# Reshaping a minibinder for a Bacillales group-specific protein

A tryptophan, set among methionine and leucine side chains, marks a largely helical site on the target, a group-specific protein from Bacillales. The starting design is an 80-residue minibinder that lays its fourth helix across this site. All structures and binding outcomes here come from prediction, and none has been measured.

Target sequence: MYKQLSSGVKISITRSISTSFELYLASIGWDDNKFSMEEFMKIWQQYFTENAAWFDKVPQDVLLSQEFHEELAQKIDEVIAKILSEKPTKKQIDSIEKMQKKLGTNFTYECKAEAAYVEQQLKEQITKED

Starting binder: MSEELRALMEELERALEESGLSPEKKRELREIGERLAAKAAREEAEMGEGDPTIRGRVRRSPYSPHILLILLIFIIAISQ

The two are predicted to dock like this:
Amino acid sequence: MYKQLSSGVKISITRSISTSFELYLASIGWDDNKFSMEEFMKIWQQYFTENAAWFDKVPQDVLLSQEFHEELAQKIDEVIAKILSEKPTKKQIDSIEKMQKKLGTNFTYECKAEAAYVEQQLKEQITKED
Amino acid sequence: MSEELRALMEELERALEESGLSPEKKRELREIGERLAAKAAREEAEMGEGDPTIRGRVRRSPYSPHILLILLIFIIAISQ
Repeated sequence: MYKQLSSGVKISITRSISTSFELYLASIGWDDNKFSMEEFMKIWQQYFTENAAWFDKVPQDVLLSQEFHEELAQKIDEVIAKILSEKPTKKQIDSIEKMQKKLGTNFTYECKAEAAYVEQQLKEQITKED
Repeated sequence: MSEELRALMEELERALEESGLSPEKKRELREIGERLAAKAAREEAEMGEGDPTIRGRVRRSPYSPHILLILLIFIIAISQ
């Protein structure tokens, strides 16, 4: 059932997962102690009902099938693992190091998405302190 | 079973009750949900000593029964 979906629908599913996961982690400040898979899932559900093309294009009988659920869960796990495993870029590392010296901060990050979050926070703090 | 799993099973029952699905389909989906909850309960008992970080929490099996149960409840709810 999932395999019968168009490439565009599958891409839409993947992007809805990745976008909402990064939004969720930003909303909790990447704090390990606040993380809840259930809360992430609720944010993703709200995101794709409002924004994602795939939601209207998957037939209801496919949505209710066990095969679709299992493949969707596998896709969620795959996308999340990829986000958490991508290394920060050299540009991100250099940019963050420069800003942290200026601000006297010492935020840590382990992946590209977390580095993007940290970089944004540092840029916002610099703008305020100008 | 944990309070979190019990709450999810209550949500499943509420979603099924409010759905327009046939009695046969509701029974089928409830059975799937019960199997997922049983598997999730076993995994909760096994995971108590695991890595508490975000990375550790998402390293569960690719077919985590918690993820599948949450998805099942959601799909039933939106099928109305």

The tryptophan is target W44, which meets binder L71. The far end of the binder's fourth helix reaches target F48, F55 and L63, while its third helix lies against target W30, D32, F35 and L84. Each trial mutates the best design so far, and mutations are carried forward only where stated.

## Trial 1: L68F/F74S/I75L

What does L68F/F74S/I75L do to the starting design? Predicted binding is about unchanged. In the fourth helix, binder F68 keeps only target A73, giving up H69 and E70, and binder L75 keeps only target L63. Binder S74 leaves target F48 but hydrogen-bonds to Q45. Binder I78 now reaches F48, which may offset the lost packing.

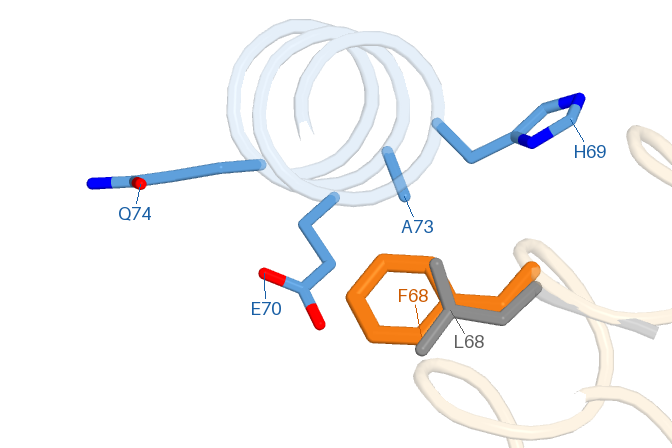
L68F beside target H69, E70 and A73, with the old side chain gray, the new one orange and target residues blue. Here and below, any dashes link polar atoms that lie close in one sampled model; the text follows the consensus of the predictions, so the two can differ.

## Trial 2: R60K/F74N

How does R60K/F74N fare? The modelled interface holds level. Binder position 60 has no lasting contact with either side chain. Binder N74 stays against target Q45 but loses F48, while binder I78 picks up target Q45, F48 and T49, so the ring at 74 seems dispensable.

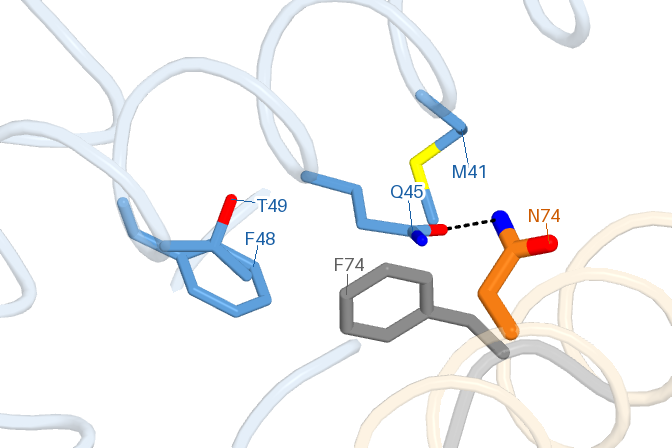
F74N near target M41, Q45 and F48.

## Trial 3: E4R/K25Y/F74H

What follows from E4R/K25Y/F74H? There is no clear predicted change. Binder R4 rests against target E38, removing a pairing of negative charges, and binder Y25 finds no steady partner. Binder H74 trades target F48 for M41 and a hydrogen bond to Q45. The starting design remains the best so far.

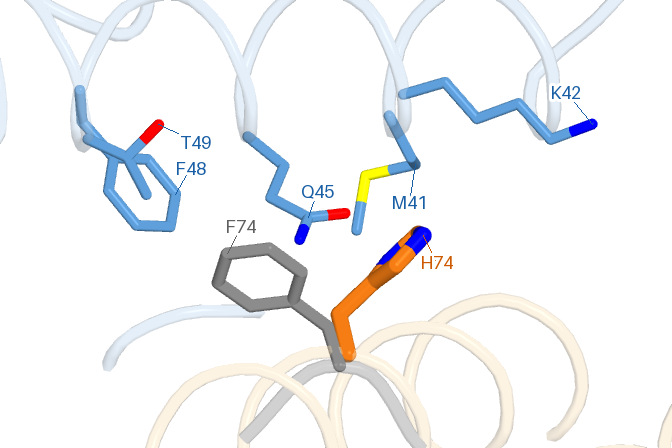
F74H with target M41, Q45 and F48.

## Trial 4: F74I/I78L/S79Q

How does the design respond to F74I/I78L/S79Q? The result is a large predicted gain, and all three mutations are kept. Binder I74 lies against target M41 and Q45, leaving F48. Binder L78 covers target F48, T49 and F55, where isoleucine reached only F55. Just past the helix, binder Q79 hydrogen-bonds to target Q60, replacing a bond from the serine's backbone. Leucine branches farther from the backbone than isoleucine and may fit the aromatic patch better, though its share of the gain is not isolated.

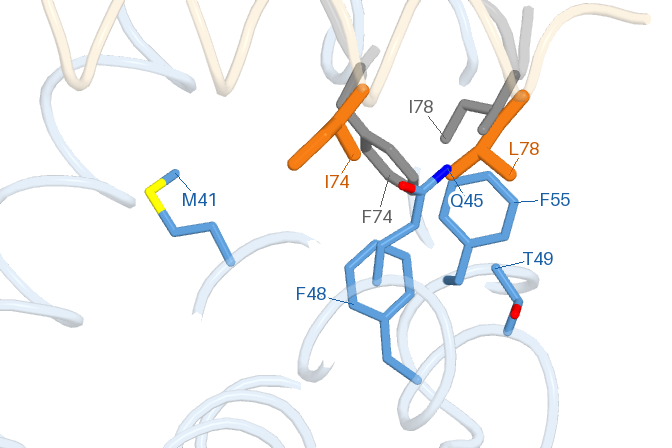
F74I and I78L against target M41, Q45, F48, T49 and F55.

## Trial 5: P62A/I74F/Q79S

What comes of P62A/I74F/Q79S? The modelled interface deteriorates sharply. In a loop, binder A62 keeps target D77 but loses Q74. Binder F74 meets the same target residues as isoleucine, while binder S79 loses the hydrogen bond to target Q60. The salt bridge from binder E11 to target K42 also goes. Since binder L78 is still present, it apparently cannot sustain the earlier gain in this setting.

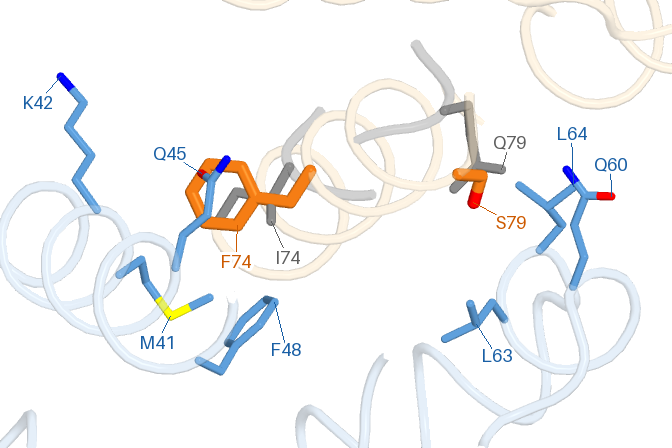
I74F and Q79S with target M41, Q45, Q60 and L64.

## Trial 6: P62A/I75F/A77S

Where does P62A/I75F/A77S lead? It is predicted to improve binding and becomes the best design so far. Binder I75 touched only target L63, whereas F75 also reaches target F48, W54, H69 and L72. Binder A62 again loses target Q74, and binder S77 has no steady contact. A large ring filling a mostly hydrophobic pocket is the likeliest explanation, although the three mutations arrive together.

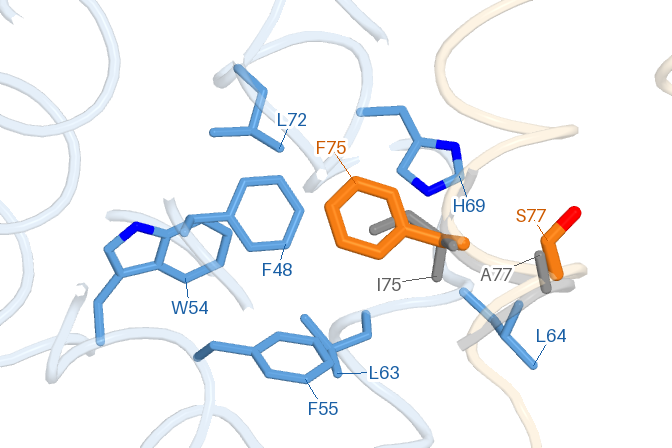
I75F and A77S, shown with target F48, W54, L63, H69 and L72.

## Trial 7: E11R/T53S/L71I

What is the effect of E11R/T53S/L71I? Binding is expected to stay much the same. Binder R11 forms a salt bridge with target E38 in place of the one with K42, and binder S53 only grazes target D32. Binder I71 loses target W44 but retains M41, H69, L72 and A73, suggesting that similar hydrophobic bulk can serve without touching the tryptophan.

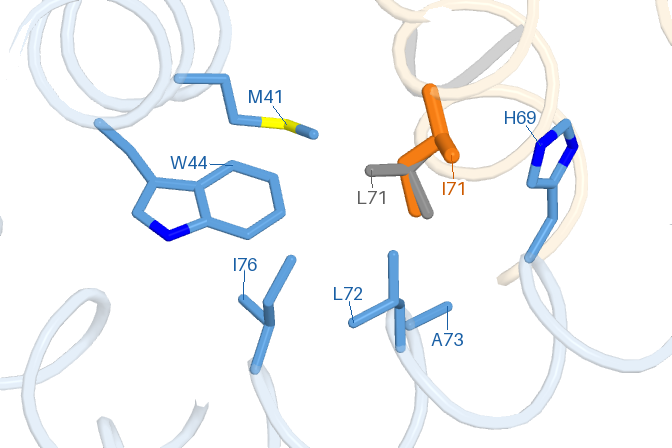
L71I among target M41, W44, H69, L72 and A73.

## Trial 8: E11W/L29M/L68Y

How does E11W/L29M/L68Y compare? It brings neither a predicted gain nor a loss. Binder W11 leans on target K42 without the salt bridge, and binder M29, like leucine, hardly reaches target L64. Binder Y68 adds target A73 to H69 and E70, but some third-helix contacts with target D32 and L84 disappear, perhaps cancelling any benefit.

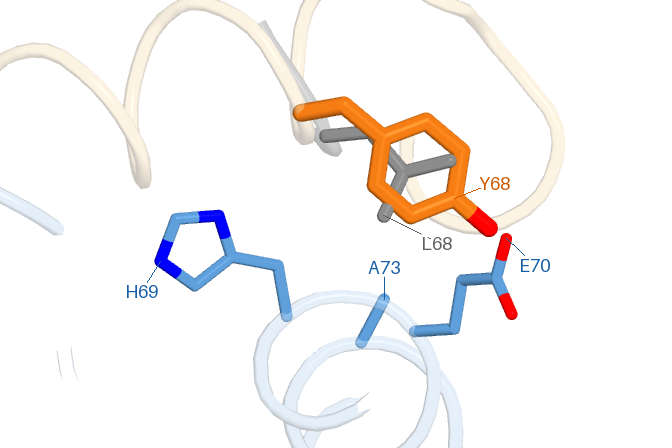
L68Y beside target H69, E70 and A73.

## Trial 9: R57K/I74R/Q79D

What happens with R57K/I74R/Q79D? These mutations are predicted to impair binding. Binder K57 preserves arginine's contacts. Binder R74 hydrogen-bonds to target Q45 but leaves M41 for K42, which loses its salt bridge to binder E11. Binder D79 exchanges packing on target L64 for a hydrogen bond to Q60. Lost nonpolar contact and a positive charge beside a lysine could both contribute.

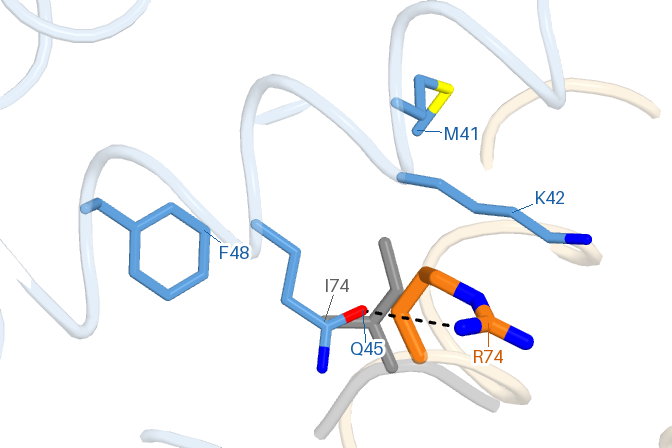
I74R near target M41, K42 and Q45.

## Trial 10: E11R/I54S/F75K

How does E11R/I54S/F75K turn out? A large predicted loss follows. Binder S54 gives up isoleucine's packing against target L25, W30, D32, F35 and L84, along with a backbone hydrogen bond to D32. Binder K75 hydrogen-bonds to target H69 and the L63 backbone but abandons F48, W54 and L72. Binder R11 pairs with target E38, as it does without evident harm in trial 7, so the two vacated hydrophobic patches are the likelier causes.

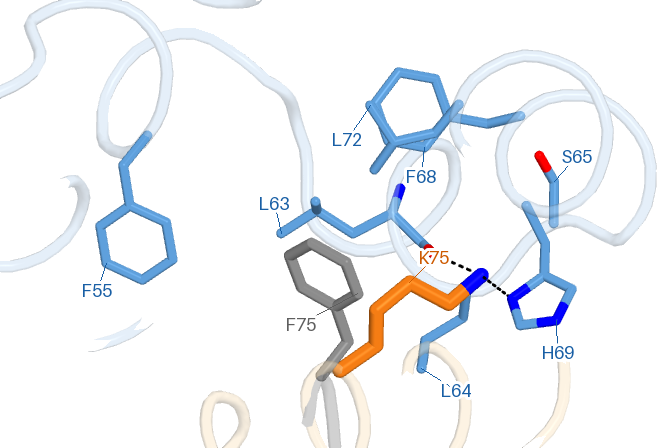
F75K with target F55, L63, H69 and L72.

## Trial 11: I54R/S61T

What does I54R/S61T bring? The modelled interface is about as good as before. Binder R54 loses target L25, F35 and L84, but stays against W30 and forms salt bridges with D32 and E114. Binder T61 loosens its touch on target M37. Unlike serine, arginine has a long stem and a charge that may compensate for the missing isoleucine.

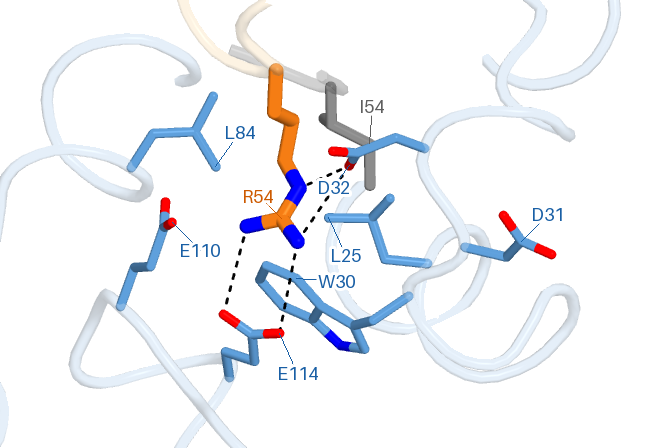
I54R near target L25, W30, D32 and E114.

## Trial 12: L29F/R55M

Does L29F/R55M alter the picture? Predicted binding hardly moves. Binder F29 now rests on target L64. Binder M55 stays against target L84 but loses arginine's hydrogen bond to that backbone and its salt bridge to target E110. Either those polar links matter little or the new packing makes up for them.

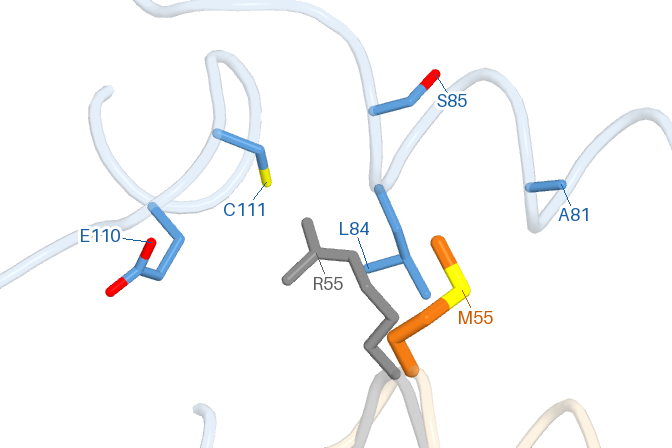
R55M beside target L84 and E110.

## Trial 13: R57I/L71A/L72F

What results from R57I/L71A/L72F? It is predicted to impair binding severely. Binder A71 only brushes target M41 and H69, where leucine sat against both as well as target W44, L72 and A73. Binder I57 loses the hydrogen bond to the target D32 backbone, and binder F72 keeps target H69. A cavity at position 71 is the probable main cost, though the other mutations may add to it.

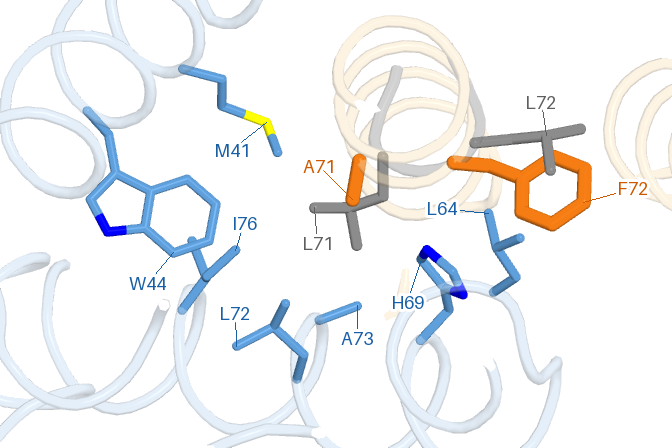
L71A and L72F facing target M41, W44, H69 and A73.

## Trial 14: L8I/L68I/I74V

How does L8I/L68I/I74V perform? The modelled interface deteriorates. Binder I8 draws back from target E38, and binder I68 from target H69 and E70. Binder V74 loses target M41, despite gaining F48 and a backbone hydrogen bond to Q45. All three new residues branch next to the backbone, which helices generally disfavor, and that may compound the looser packing.

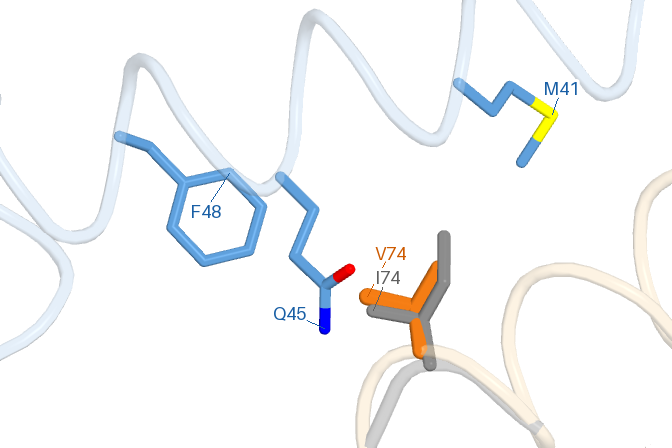
I74V with target M41, Q45 and F48.

## Trial 15: R57H/L72S

What difference does R57H/L72S make? Little change in binding is predicted. Binder H57 keeps target F35 without the hydrogen bond to D32, and binder S72 nearly loses touch with target H69. Tolerance at these two positions strengthens the inference that L71A drives the loss in trial 13.

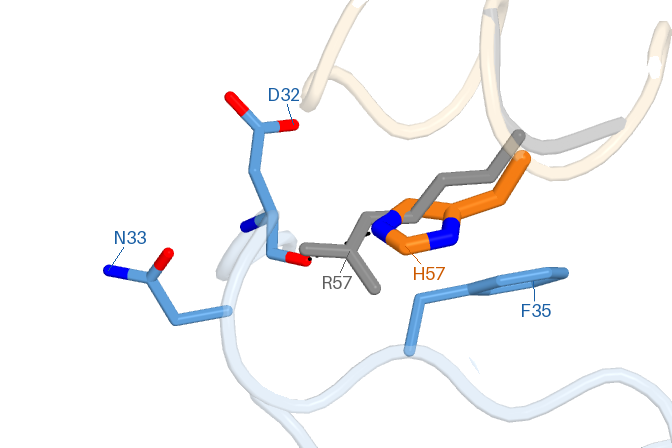
R57H beside target D32, N33 and F35.

## Trial 16: I70L/L72V/L78F

Where does I70L/L72V/L78F leave the design? The outcome is a predicted loss. Binder L70 and V72 keep their predecessors' partners, and binder F78 adds target Q45 to F48, T49 and F55. Elsewhere, binder L8 and I67 lose target E38 and A73, respectively, while other contacts appear. The contacts do not clearly explain this result.

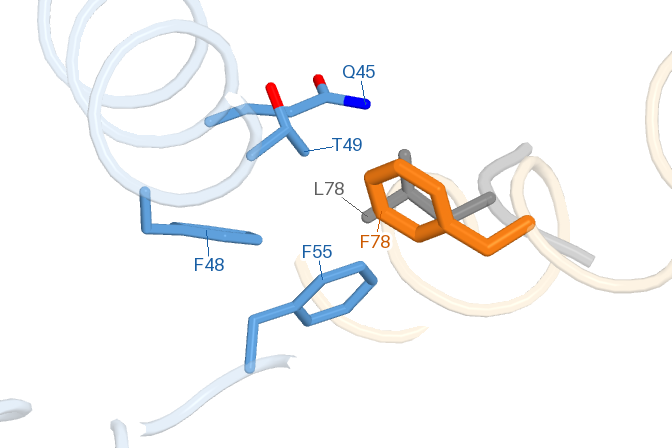
L78F against target Q45, F48, T49 and F55.

## Trial 17: P52H/T53R

What does P52H/T53R do in the loop before the third helix? The modelled interface comes out roughly even. Neither new residue holds a contact, so binder T53's packing on target D32 is gone. The third helix also sheds some contacts, while binder Y63 gains a hydrogen bond to target Q74. These two loop side chains appear peripheral.

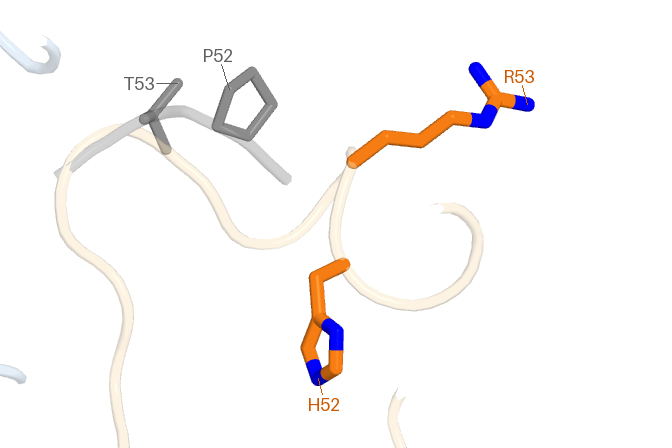
T53R and P52H, with the old binder laid onto the new pose and no target residue near enough to draw.

## Trial 18: R57K/I67L

How does the interface take R57K/I67L? The modelled interface improves, and both mutations are carried forward. Binder K57 hydrogen-bonds to the target backbone at both D32 and F35, where arginine bonded only at D32. Binder L67 keeps target M41 and A73 but drops M37. Lysine's added bond or leucine's greater preference for helices could be responsible. R57K also appears, without that bond, in the loss of trial 9, so it cannot take the credit alone.

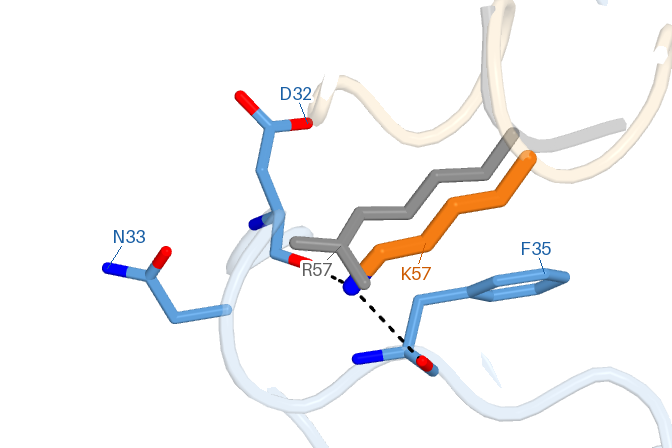
R57K beside target D32, N33 and F35.

## Trial 19: V58I/Y63F/I70P

What is the outcome of V58I/Y63F/I70P? This set is predicted to impair binding. Binder I58 gains target F21 and M37 but loses L84, and binder F63 exchanges packing on target Q74 for a backbone hydrogen bond to D77. Binder P70 loses target E38 and scarcely meets M41. Proline lacks the backbone hydrogen that helical bonding needs, so it may also distort the fourth helix.

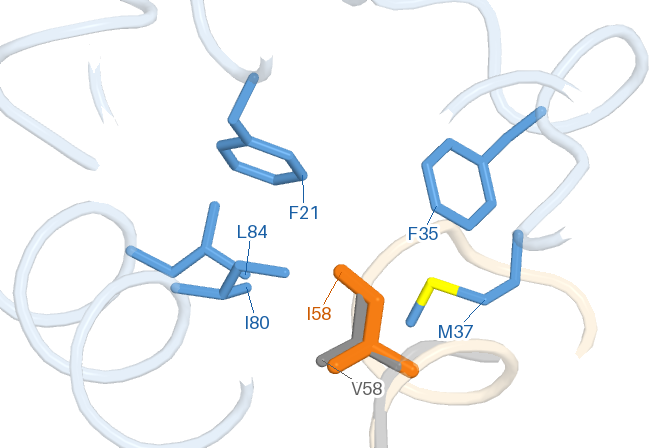
V58I among target F21, F35, M37, I80 and L84.

## The resulting design

The overall best comes from trial 18 and carries R57K/P62A/I67L/F74I/I75F/A77S/I78L/S79Q. It represents a large predicted gain over the start, with a confidently modelled interface.

Final binder: MSEELRALMEELERALEESGLSPEKKRELREIGERLAAKAAREEAEMGEGDPTIRGKVRRSAYSPHLLLILLIIFISLQQ

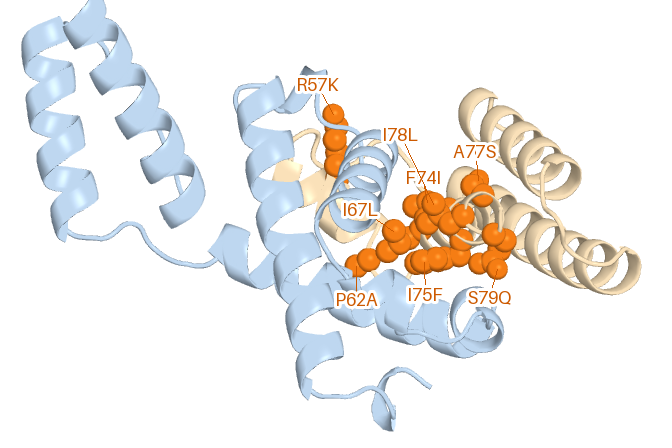
The whole final complex, with the target pale blue, the binder pale orange and side chains that differ from the start as orange spheres.

## What this target wants from a binder

The predictions favor a well-fitted hydrophobic face on the fourth helix, though each position's role is inferred from combined mutations. Binder position 71 suits leucine or isoleucine against the target patch around M41 and A73. Position 75 suits phenylalanine among target F48, W54, L63 and L72, and position 78 suits leucine over target F48, T49 and F55. Binder L67, I74 and Q79 complete this face in the best design.

On the third helix, the predictions favor isoleucine at binder position 54, against target W30 and F35, with arginine a tolerated alternative that pairs with nearby acids. Lysine at binder position 57 can bond to the backbone of the same target loop. Binder positions 11, 29, 52, 53 and 55 appear more forgiving.

The modelled losses argue against small side chains at binder positions 54 and 71, a charge at 75 and proline within the fourth helix, and less firmly against arginine or valine at 74 and phenylalanine at 78. New hydrogen bonds do not reliably repay lost hydrophobic packing in these predictions.